Nanobody replacements against a Halobaculum DUF7344 protein

The target was a DUF7344 domain-containing protein from Halobaculum.

Target sequence: MSEDARVSPETYDTWFELLADELRRRLLFELADRSSSGAIVSVPDDIVRPNEDADTLSVHLRHVHLPKLADSNVIDWNRDAGTVSQGLAFDRIRPVIRSVRSIDDIGRPER

Starting nanobody, numbered sequentially along the chain: QVQLQESGGGLVQAGGSLRLSCTTSGFTSSIRVMSWFRQAPGEEREFVGAISVKRGITYYADSVKGRFTISRDNAKNTFYLQMNSLKTEDTAVYYCAAMVRSRVTDEDYDYWGQGTQVTVSS

Backbone model:
């Protein structure tokens, strides 16, 4: 079984667009941190921060961010359950997620 | 009970502006999020934007970001959608919708208005 080792410029552009938003990065990092590819993230609960409003975060995720990520097959979104898992394309984008995470960690105040 | 009534729709030329109003009545203090949606004939309803009632935080669909603004007038129990730089693809029936109950797994919105038509001509 052969695998396309080369990522097209269009796919690469799409991935950078997906990663250009802090909330989308936050969700992707949470998915990458889970120990299995089938692990489930509950949204907004698993990613909301104490200073954020869960209601507006939920609306923002469900109507803007989750559709974008699902359309690219990066996540599988169970709309009824309010849960997200890794999609079919997740393993292909994972190295980019990992690289962006190391840059993001440098610029973030650590606790 | 919450009731919502949209107004301000009409015919406008591309590049123009229009302001929609969503007047609320009933238990309006219970509204947590107010959102705008739109639906063109034969298409699925599309999210336009939302405002958090408690914190005033707004966010928008990519297709309208930078052109549309949601605001609120508490004295009049009214939410507004200011639409600038209108395009023909903005033609739709526009609805306001209120979230009263916190929902994790169900539909986001408990109350909907009847809609107001916006038509953008070239």
């Amino acid at each position: 079984m052969s695998e396309d080792a080369r990522v097209s410029p269009e796919t690469y552009d799409t991935w950078f667009e997906l990663l250009a938003d802090e909330l989308r990065r936050r969700l992707l990092f949470e998915l990458a941190d889970r120990s299995s590819s089938g692990a489930i993230v509950s949204v907004p609960d698993d990613i909301v921060r104490p200073n954020e409003d869960a209601d507006t975060l939920s609306v923002h995720l469900r109507h803007v961010h989750l559709p974008k990520l699902a359309d690219s097959n990066v996540i599988d979104w169970n709309r009824d359950a309010g849960t997200v898992s890794q999609g079919l394309a997740f393993d292909r984008i994972r190295p980019v997620i990992r690289s962006v995470r190391s840059i993001d960690d440098i610029g973030r105040p650590e606790r | 009970q919450v009731q919502l009534q949209e107004s301000g729709g009409g015919l406008v030329q591309a590049g123009g502006s229009l302001r929609l109003s969503c007047t609320t009545s009933g238990f309006t203090s219970s509204i947590r999020v107010m959102s705008w949606f739109r639906q063109a004939p034969g298409e699925e309803r599309e999210f336009v934007g939302a405002i958090s009632v408690k914190r005033g935080i707004t966010y928008y669909a990519d297709s309208v970001k930078g052109r549309f603004t949601i605001s609120r007038d508490n004295a009049k129990n009214t939410f507004y959608l200011q639409m600038n730089s209108l395009k023909t693809e903005d033609t739709a029936v526009y609805y306001c919708a209120a979230m009263v109950r916190s929902r994790v797994t169900d539909e986001d919105y408990d109350y909907w208005g009847q809609g107001t038509q916006v038509t953008v001509s070239s």

All structures were computed, as was every verdict on whether binding rose, fell or held steady; nothing was measured.

Step 1 made V33R and D108L in the starting nanobody, the first parent, and predicted affinity was much lower. Binder Val33, in CDR1, had packed against target Asp55 and Thr56, while Asp108, in CDR3, had formed a salt bridge with target Arg62. The variant could not be placed reliably, so crowding by arginine and loss of the charge pair were only possible explanations. The parent was kept.

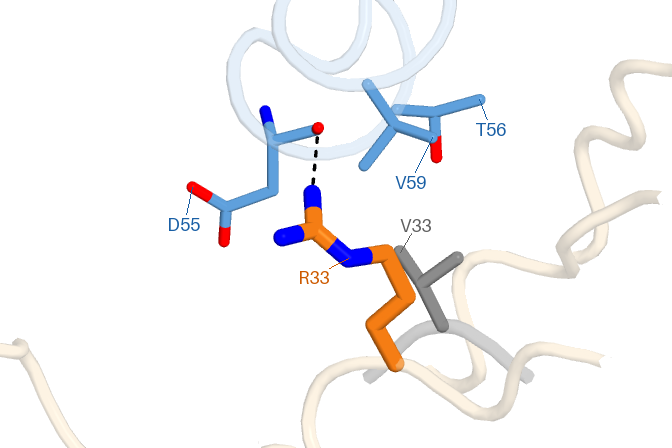
V33R beside target Asp55, Thr56 and Val59, with the old side chain gray, the new one orange and target residues blue. Here and below, any dashes link polar atoms that lie close in one sampled model; the text follows the consensus of the predictions, so the two can differ.

Step 2 combined S52P, R55L and D108G, and the variant was predicted to bind worse. In the parent's CDR2, Ser52 had rested on target Thr56 and Arg55 had hydrogen-bonded to the backbone of target Asn51. A leucine side chain cannot donate that bond, and glycine cannot replace the charge of binder Asp108. No trustworthy pose emerged to show which loss mattered, and the set was dropped.

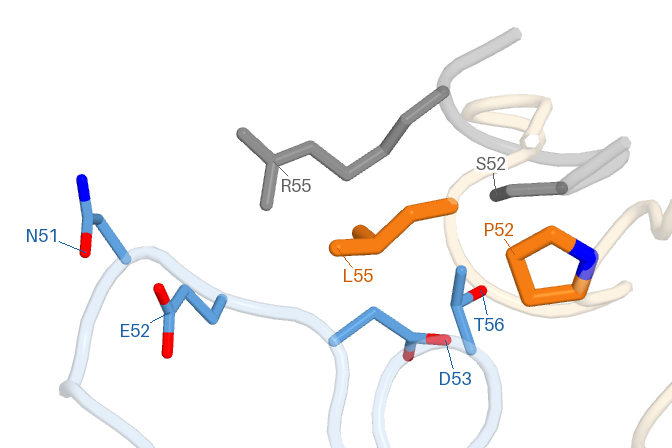
S52P and R55L with target Asn51, Glu52, Asp53 and Thr56.

In step 3, S35T and A50V were predicted to boost binding greatly. Binder Ala50 had only grazed target Val59, whereas Val50 packed against both Thr56 and Val59. Binder position 35 stayed marginal, which suggested, without isolating it, that the larger nonpolar side chain at 50 filled a gap against the target helix. Binder Arg55 also gained a hydrogen bond to the backbone of target Pro50, and binder Ile57 met target Glu52, although binder Ser102 lost its bond to target Asp55. This variant became the parent.

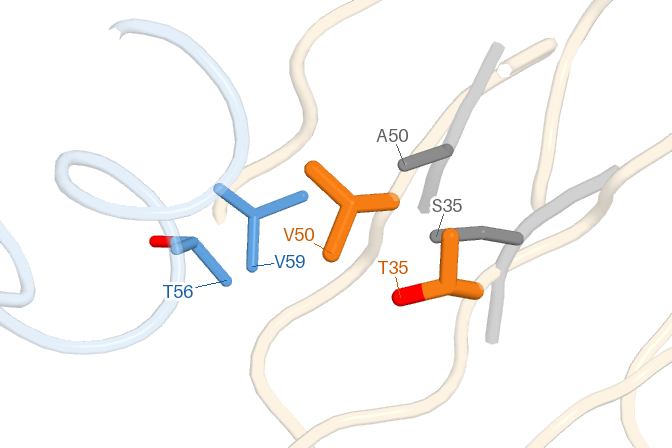
A50V and S35T with target Thr56 and Val59.

Step 4 paired V50A with E107R and gave much lower predicted affinity. Back at alanine, binder position 50 gave up its packing on target Thr56 and Val59, and binder Arg55 lost bonds to the backbone of target Pro50 and Glu52. Binder position 107 made no lasting contact in either form, so the missing valine seemed the likelier cause. New hydrogen bonds to target Asp53 and His63 did not compensate, and the parent stayed.

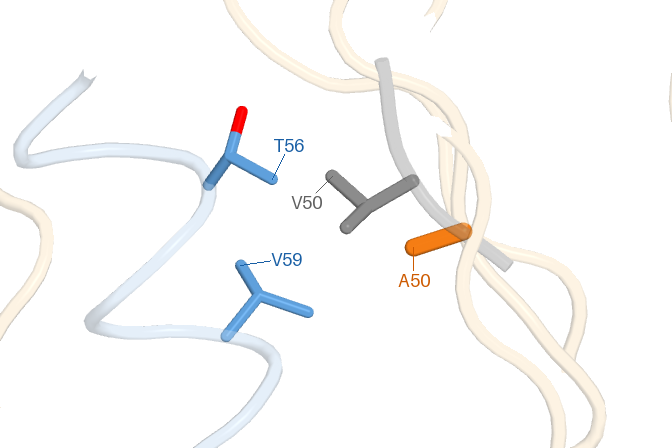
V50A with target Thr56 and Val59.

With V33E and E107R, the step 5 variant was predicted to bind much worse and was discarded. Binder Val33 had lain against target Asp55, so glutamate there could have brought like charges together. That remained an inference, because the variant's position on the target was uncertain.

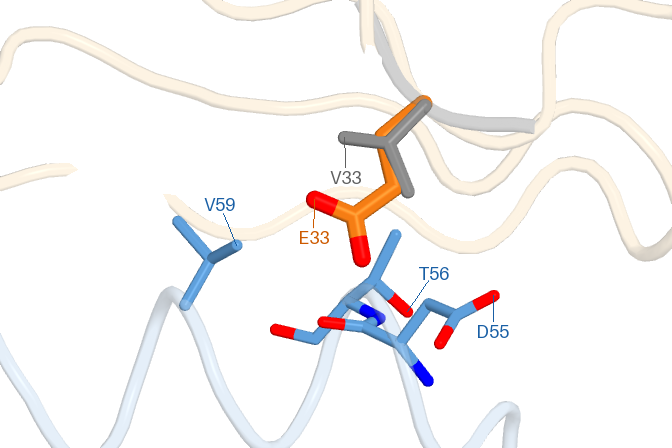
V33E laid onto the parent's pose, with target Asp55, Thr56 and Val59.

Step 6 introduced T35S, V50A, V53S and M99Q, which were predicted to diminish binding sharply. Binder Ala50 again fell short of the packing valine had made on target Thr56 and Val59, and the contacts from binder Arg55 to target Pro50 and from binder Ile57 to target Glu52 disappeared. The new Ser53 made no stable contact, and Gln99 only brushed the target. None was retained.

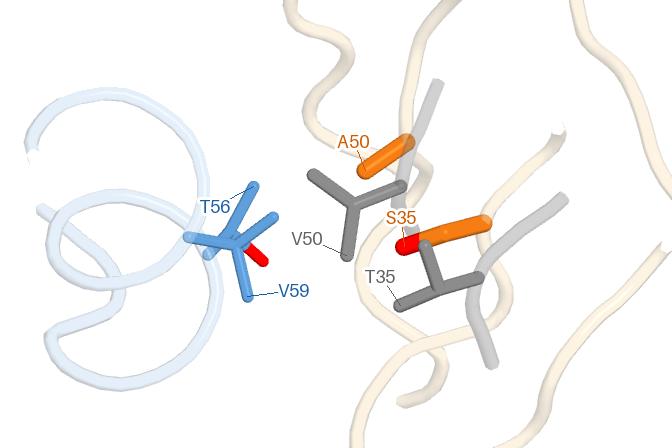
V50A and T35S beside target Thr56 and Val59.

Step 7, S52G with R55H, left predicted affinity about the same. Binder Arg55 had hydrogen-bonded to the backbone of target Pro50, Asn51 and Glu52, while histidine merely skimmed target Asp53. Binder Ser52 had packed on target Asp53 and Thr56, and glycine instead bonded to Thr56 through its backbone. Either that bond offset the losses or the arginine's bonds were worth less than they looked. The parent was unchanged.

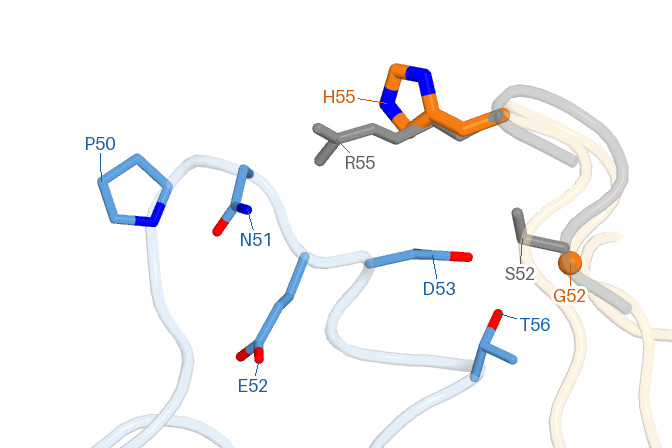
R55H and S52G with target Pro50, Asn51, Glu52, Asp53 and Thr56.

Step 8 made T35S, V50A and V104A, and the result was predicted to bind far worse. The new Ala104 in CDR3 came only lightly against target Arg62, while binder Ala50 once more lost the packing on target Thr56 and Val59. Every return to alanine at 50 had now accompanied a large drop, whatever came with it, which strengthened the case for valine. The parent stood.

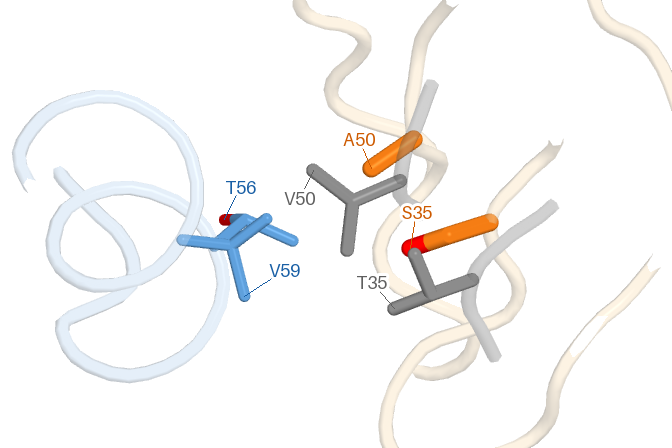
V50A and T35S shown with target Thr56 and Val59.

Step 9 changed CDR3 with R101L, S102P, E107R and Y109G, and predicted affinity was higher. Binder Glu107 had made no persistent contact, but Arg107 hydrogen-bonded to target Arg62 through its backbone. The new Leu101, Pro102 and Gly109 had no steady partners. Binder Asp108 gained a salt bridge with target Arg62 and a hydrogen bond to target His63, and binder Val33 gained packing on target Thr56. Proline restricts a backbone and glycine frees it, so the loop may have settled differently. All four were carried forward.

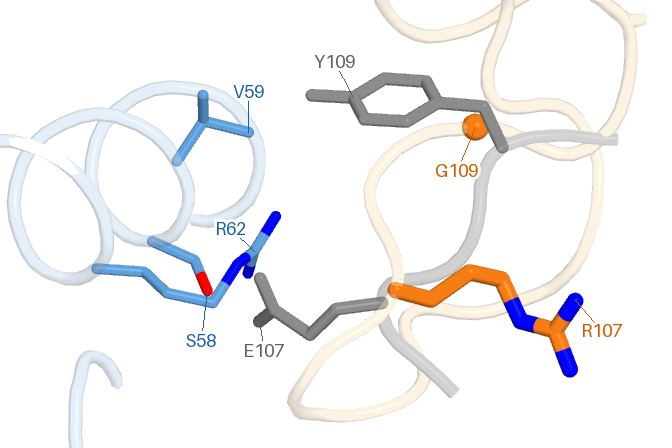
E107R and Y109G with target Ser58, Val59 and Arg62.

In step 10, V50L, R55Y and R107Q were predicted to diminish binding greatly. Binder Leu50 packed on target Val59 and His60 but left Thr56, possibly being too long for the space valine filled. Binder Tyr55 lay on target Asp53 without arginine's bonds to the loop backbone, and binder Gln107 lost the bond to target Arg62. Neighboring CDR2 packing also fell away. The causes could not be separated, and the parent was kept.

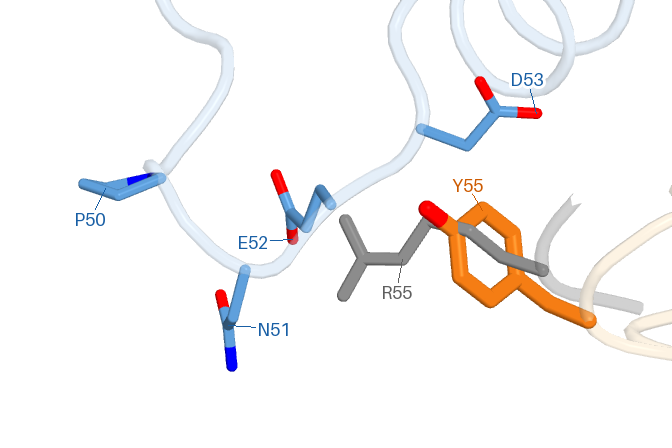
R55Y with target Pro50, Asn51, Glu52 and Asp53.

Step 11 tried S52Q and R55Y, and predicted affinity was far lower. Binder Gln52 packed on target Asp53 and Thr56 as serine had, but Tyr55 held no contact in place of arginine's hydrogen bonds. Binder Ile57 and Tyr59 also came off target Glu52 and Leu57, respectively. Since the smaller glycine and histidine pair had been tolerated, added bulk may have pushed CDR2 away from the target. Both replacements were dropped.

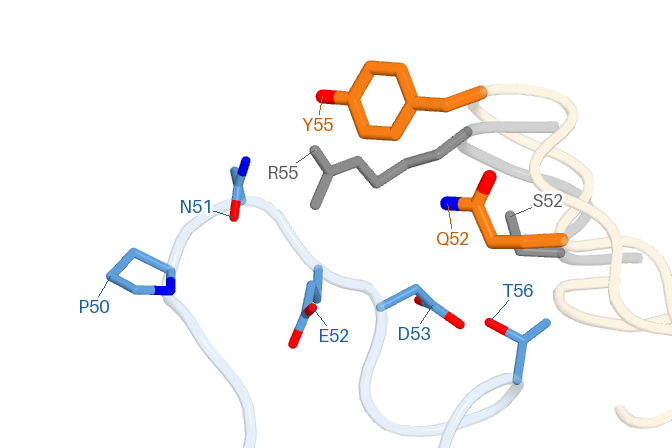
R55Y and S52Q beside target Pro50, Asn51, Glu52, Asp53 and Thr56.

The step 12 variant, carrying R32Y and R103Y, was predicted to bind worse. Binder Arg32 had formed a salt bridge with target Asp55, and binder Arg103 with target Asp45 and Asp55. The new Tyr32 scarcely reached Asp55, while Tyr103 kept the packing on target Pro44 and made a backbone hydrogen bond to Asp55. This acidic patch appeared to prefer positive charge to neutral rings, and the arginines stayed.

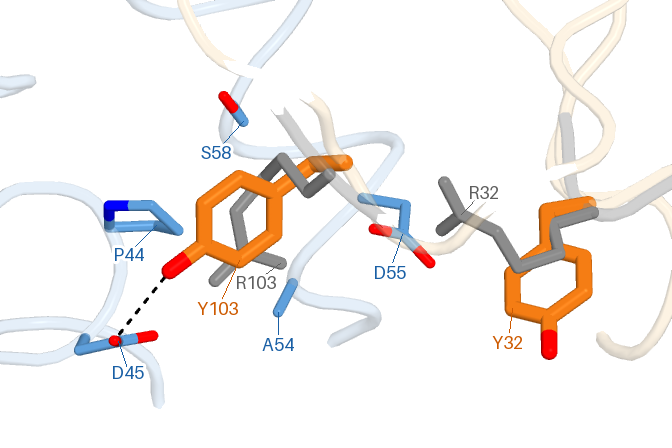
R103Y and R32Y with target Pro44, Asp45, Ala54, Asp55 and Ser58.

The step 13 variant, carrying M34L, V53W and V100A, was predicted to bind better. None of these binder positions held a target contact before or after. Elsewhere, binder Arg32 and Pro102 gained packing on target Asp55, and the backbone of binder Tyr60 bonded to target His60. Against that, binder Arg107 and Asp108 lost their links to target Arg62, as did binder Arg55 to target Pro50. The contacts did not clearly explain the gain, though an indirect effect on loop shape was plausible. This became the parent.

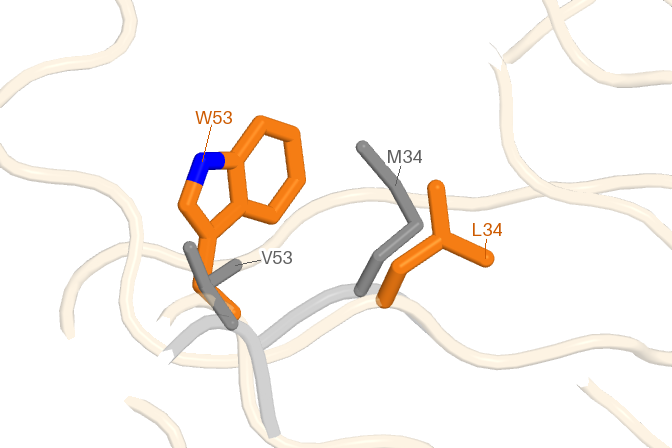
M34L and V53W, with no target residue near enough to draw.

Step 14 brought V33T, R103K, V104I and D108N, and predicted affinity was much lower. Binder Thr33 preserved valine's packing, and positions 104 and 108 had been peripheral. The clearest change was at binder Lys103, which kept neither arginine's packing on target Pro44 nor its salt bridges with Asp45 and Asp55. Binder Pro102 and Tyr60 lost their contacts too. Charge alone seemed insufficient at 103, perhaps because arginine reaches farther and offers a broader bonding group. The parent remained.

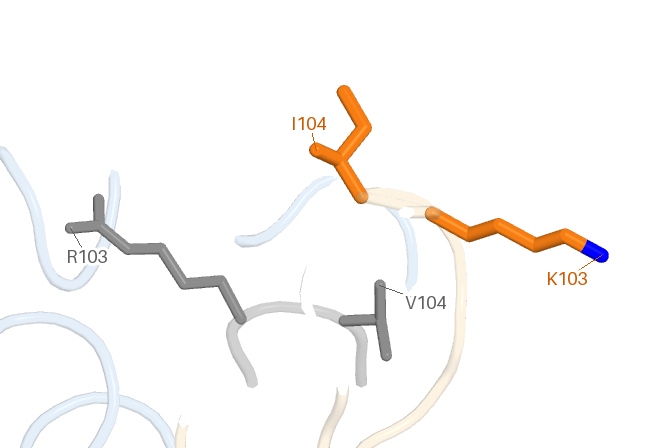
R103K and V104I, with the parent laid onto the new pose and no target residue near enough to draw.

In step 15, R32G, Y59D, T105S and D108F were predicted to diminish binding. Binder Tyr59 had spread across target Thr56, Leu57 and His60, whereas the smaller aspartate engaged only His60, albeit with a hydrogen bond. Binder Gly32 gave up the salt bridge to target Asp55, and binder Ser105 lost threonine's contacts with target Arg62, Arg79 and Asp80. With losses so widespread, no single replacement could be blamed, and none was kept.

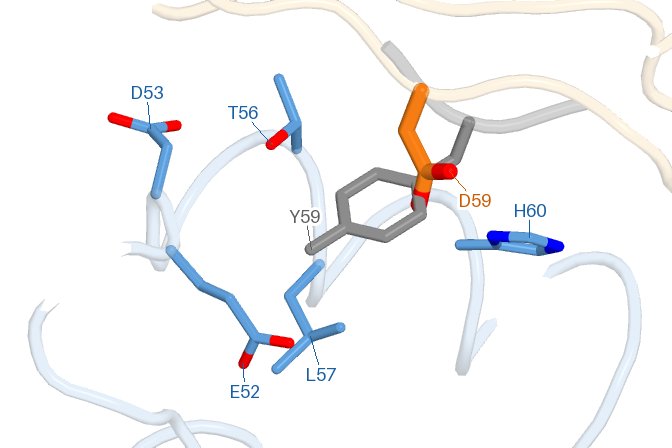
Y59D with target Glu52, Asp53, Thr56, Leu57 and His60.

Step 16 made I51N, R55H and T105D, giving lower predicted affinity. Binder Thr105 had packed on target Arg62 and Arg79 and hydrogen-bonded to Asp80, but aspartate only glanced off Arg62. It lacks threonine's methyl and hydroxyl groups and may have been repelled by target Asp80. Binder His55 also lost the bond to the backbone of target Glu52, while binder position 51 stayed marginal. The variant was set aside.

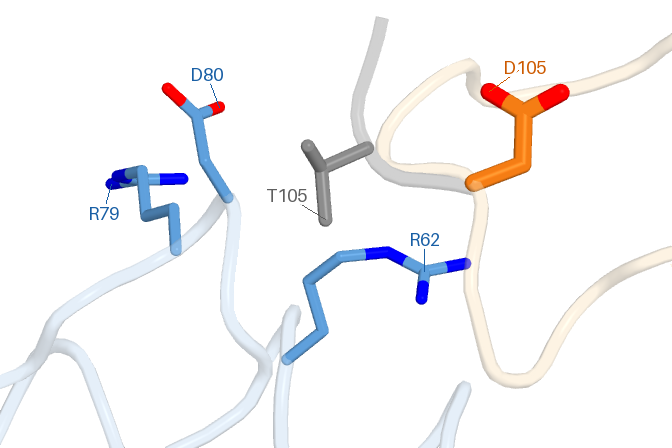
T105D with target Arg62, Arg79 and Asp80.

Step 17 combined T35K, Y59H and P102Q, and the design was predicted to bind much worse. No dependable pose was found, leaving only the old contacts to reason from. Lysine put a long charged chain where threonine had sat near target Val59, histidine offered less surface to target Thr56, Leu57 and His60, and glutamine removed the rigid ring that had rested on target Asp55. The parent was retained.

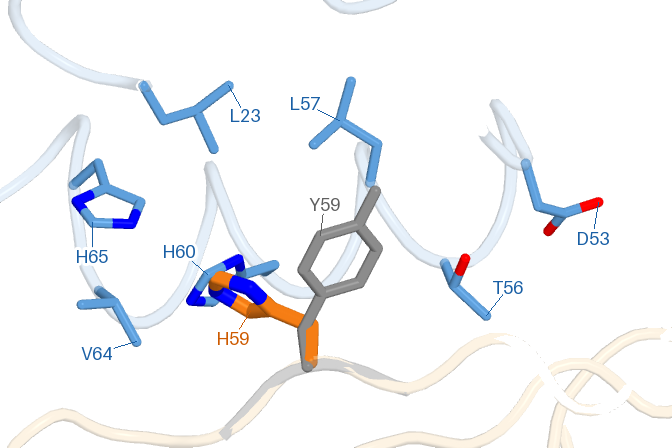
Y59H laid onto the parent's pose, with target residues including Thr56, Leu57 and His60.

In step 18, P102G and D108E were predicted to diminish binding. Binder Pro102 had packed on target Asp55 and bonded through its backbone to target Arg62, and glycine did neither. The longer Glu108 of the binder reached target His63, but binder Thr105 came away from target Arg79 and Asp80, and binder Asp106 approached the like charge of Asp80. A more flexible CDR3 may have slipped out of position. Neither replacement was adopted.

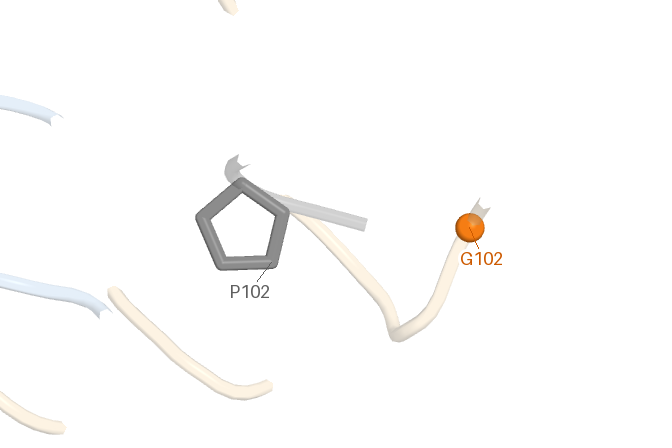
P102G, with the parent laid onto the new pose and no target residue near enough to draw.

The best design was the parent from step 13, carrying M34L, S35T, A50V, V53W, V100A, R101L, S102P, E107R and Y109G. It was predicted to bind far better than the start, and its interface was modelled with confidence.

Final sequence: QVQLQESGGGLVQAGGSLRLSCTTSGFTSSIRVLTWFRQAPGEEREFVGVISWKRGITYYADSVKGRFTISRDNAKNTFYLQMNSLKTEDTAVYYCAAMALPRVTDRDGDYWGQGTQVTVSS

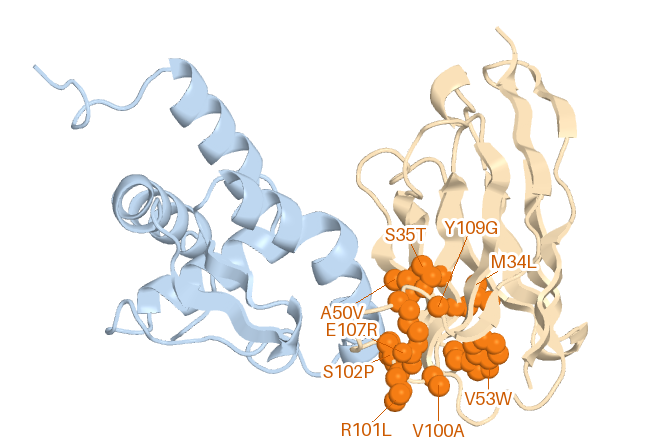
The whole final complex, with the target pale blue, the binder pale orange and side chains that differ from the start as orange spheres.

The predictions favored a binder that fitted closely against the target helix around Thr56, Val59 and His60. On the binder, that meant valine at 50, the best-supported preference, along with compact Val33 and aromatic Tyr59. Framework Phe37 and Phe47 packed around target His63, and binder Asp62 paired with target Lys68, though these were never varied. Around this center, the predictions favored binder arginines at 32 and 103 for the acidic patch of target Asp45 and Asp55, proline at 102, and threonine at 105 for target Arg62, Arg79 and Asp80.

They disfavored alanine or leucine at binder position 50, either charge at 33, added bulk at 52 together with tyrosine at 55, lysine or tyrosine at 103, and loss of Pro102 or Thr105. Binder Arg55 could give way to histidine when Gly52 accompanied it. Because every step changed several residues, each single-position preference remained an inference.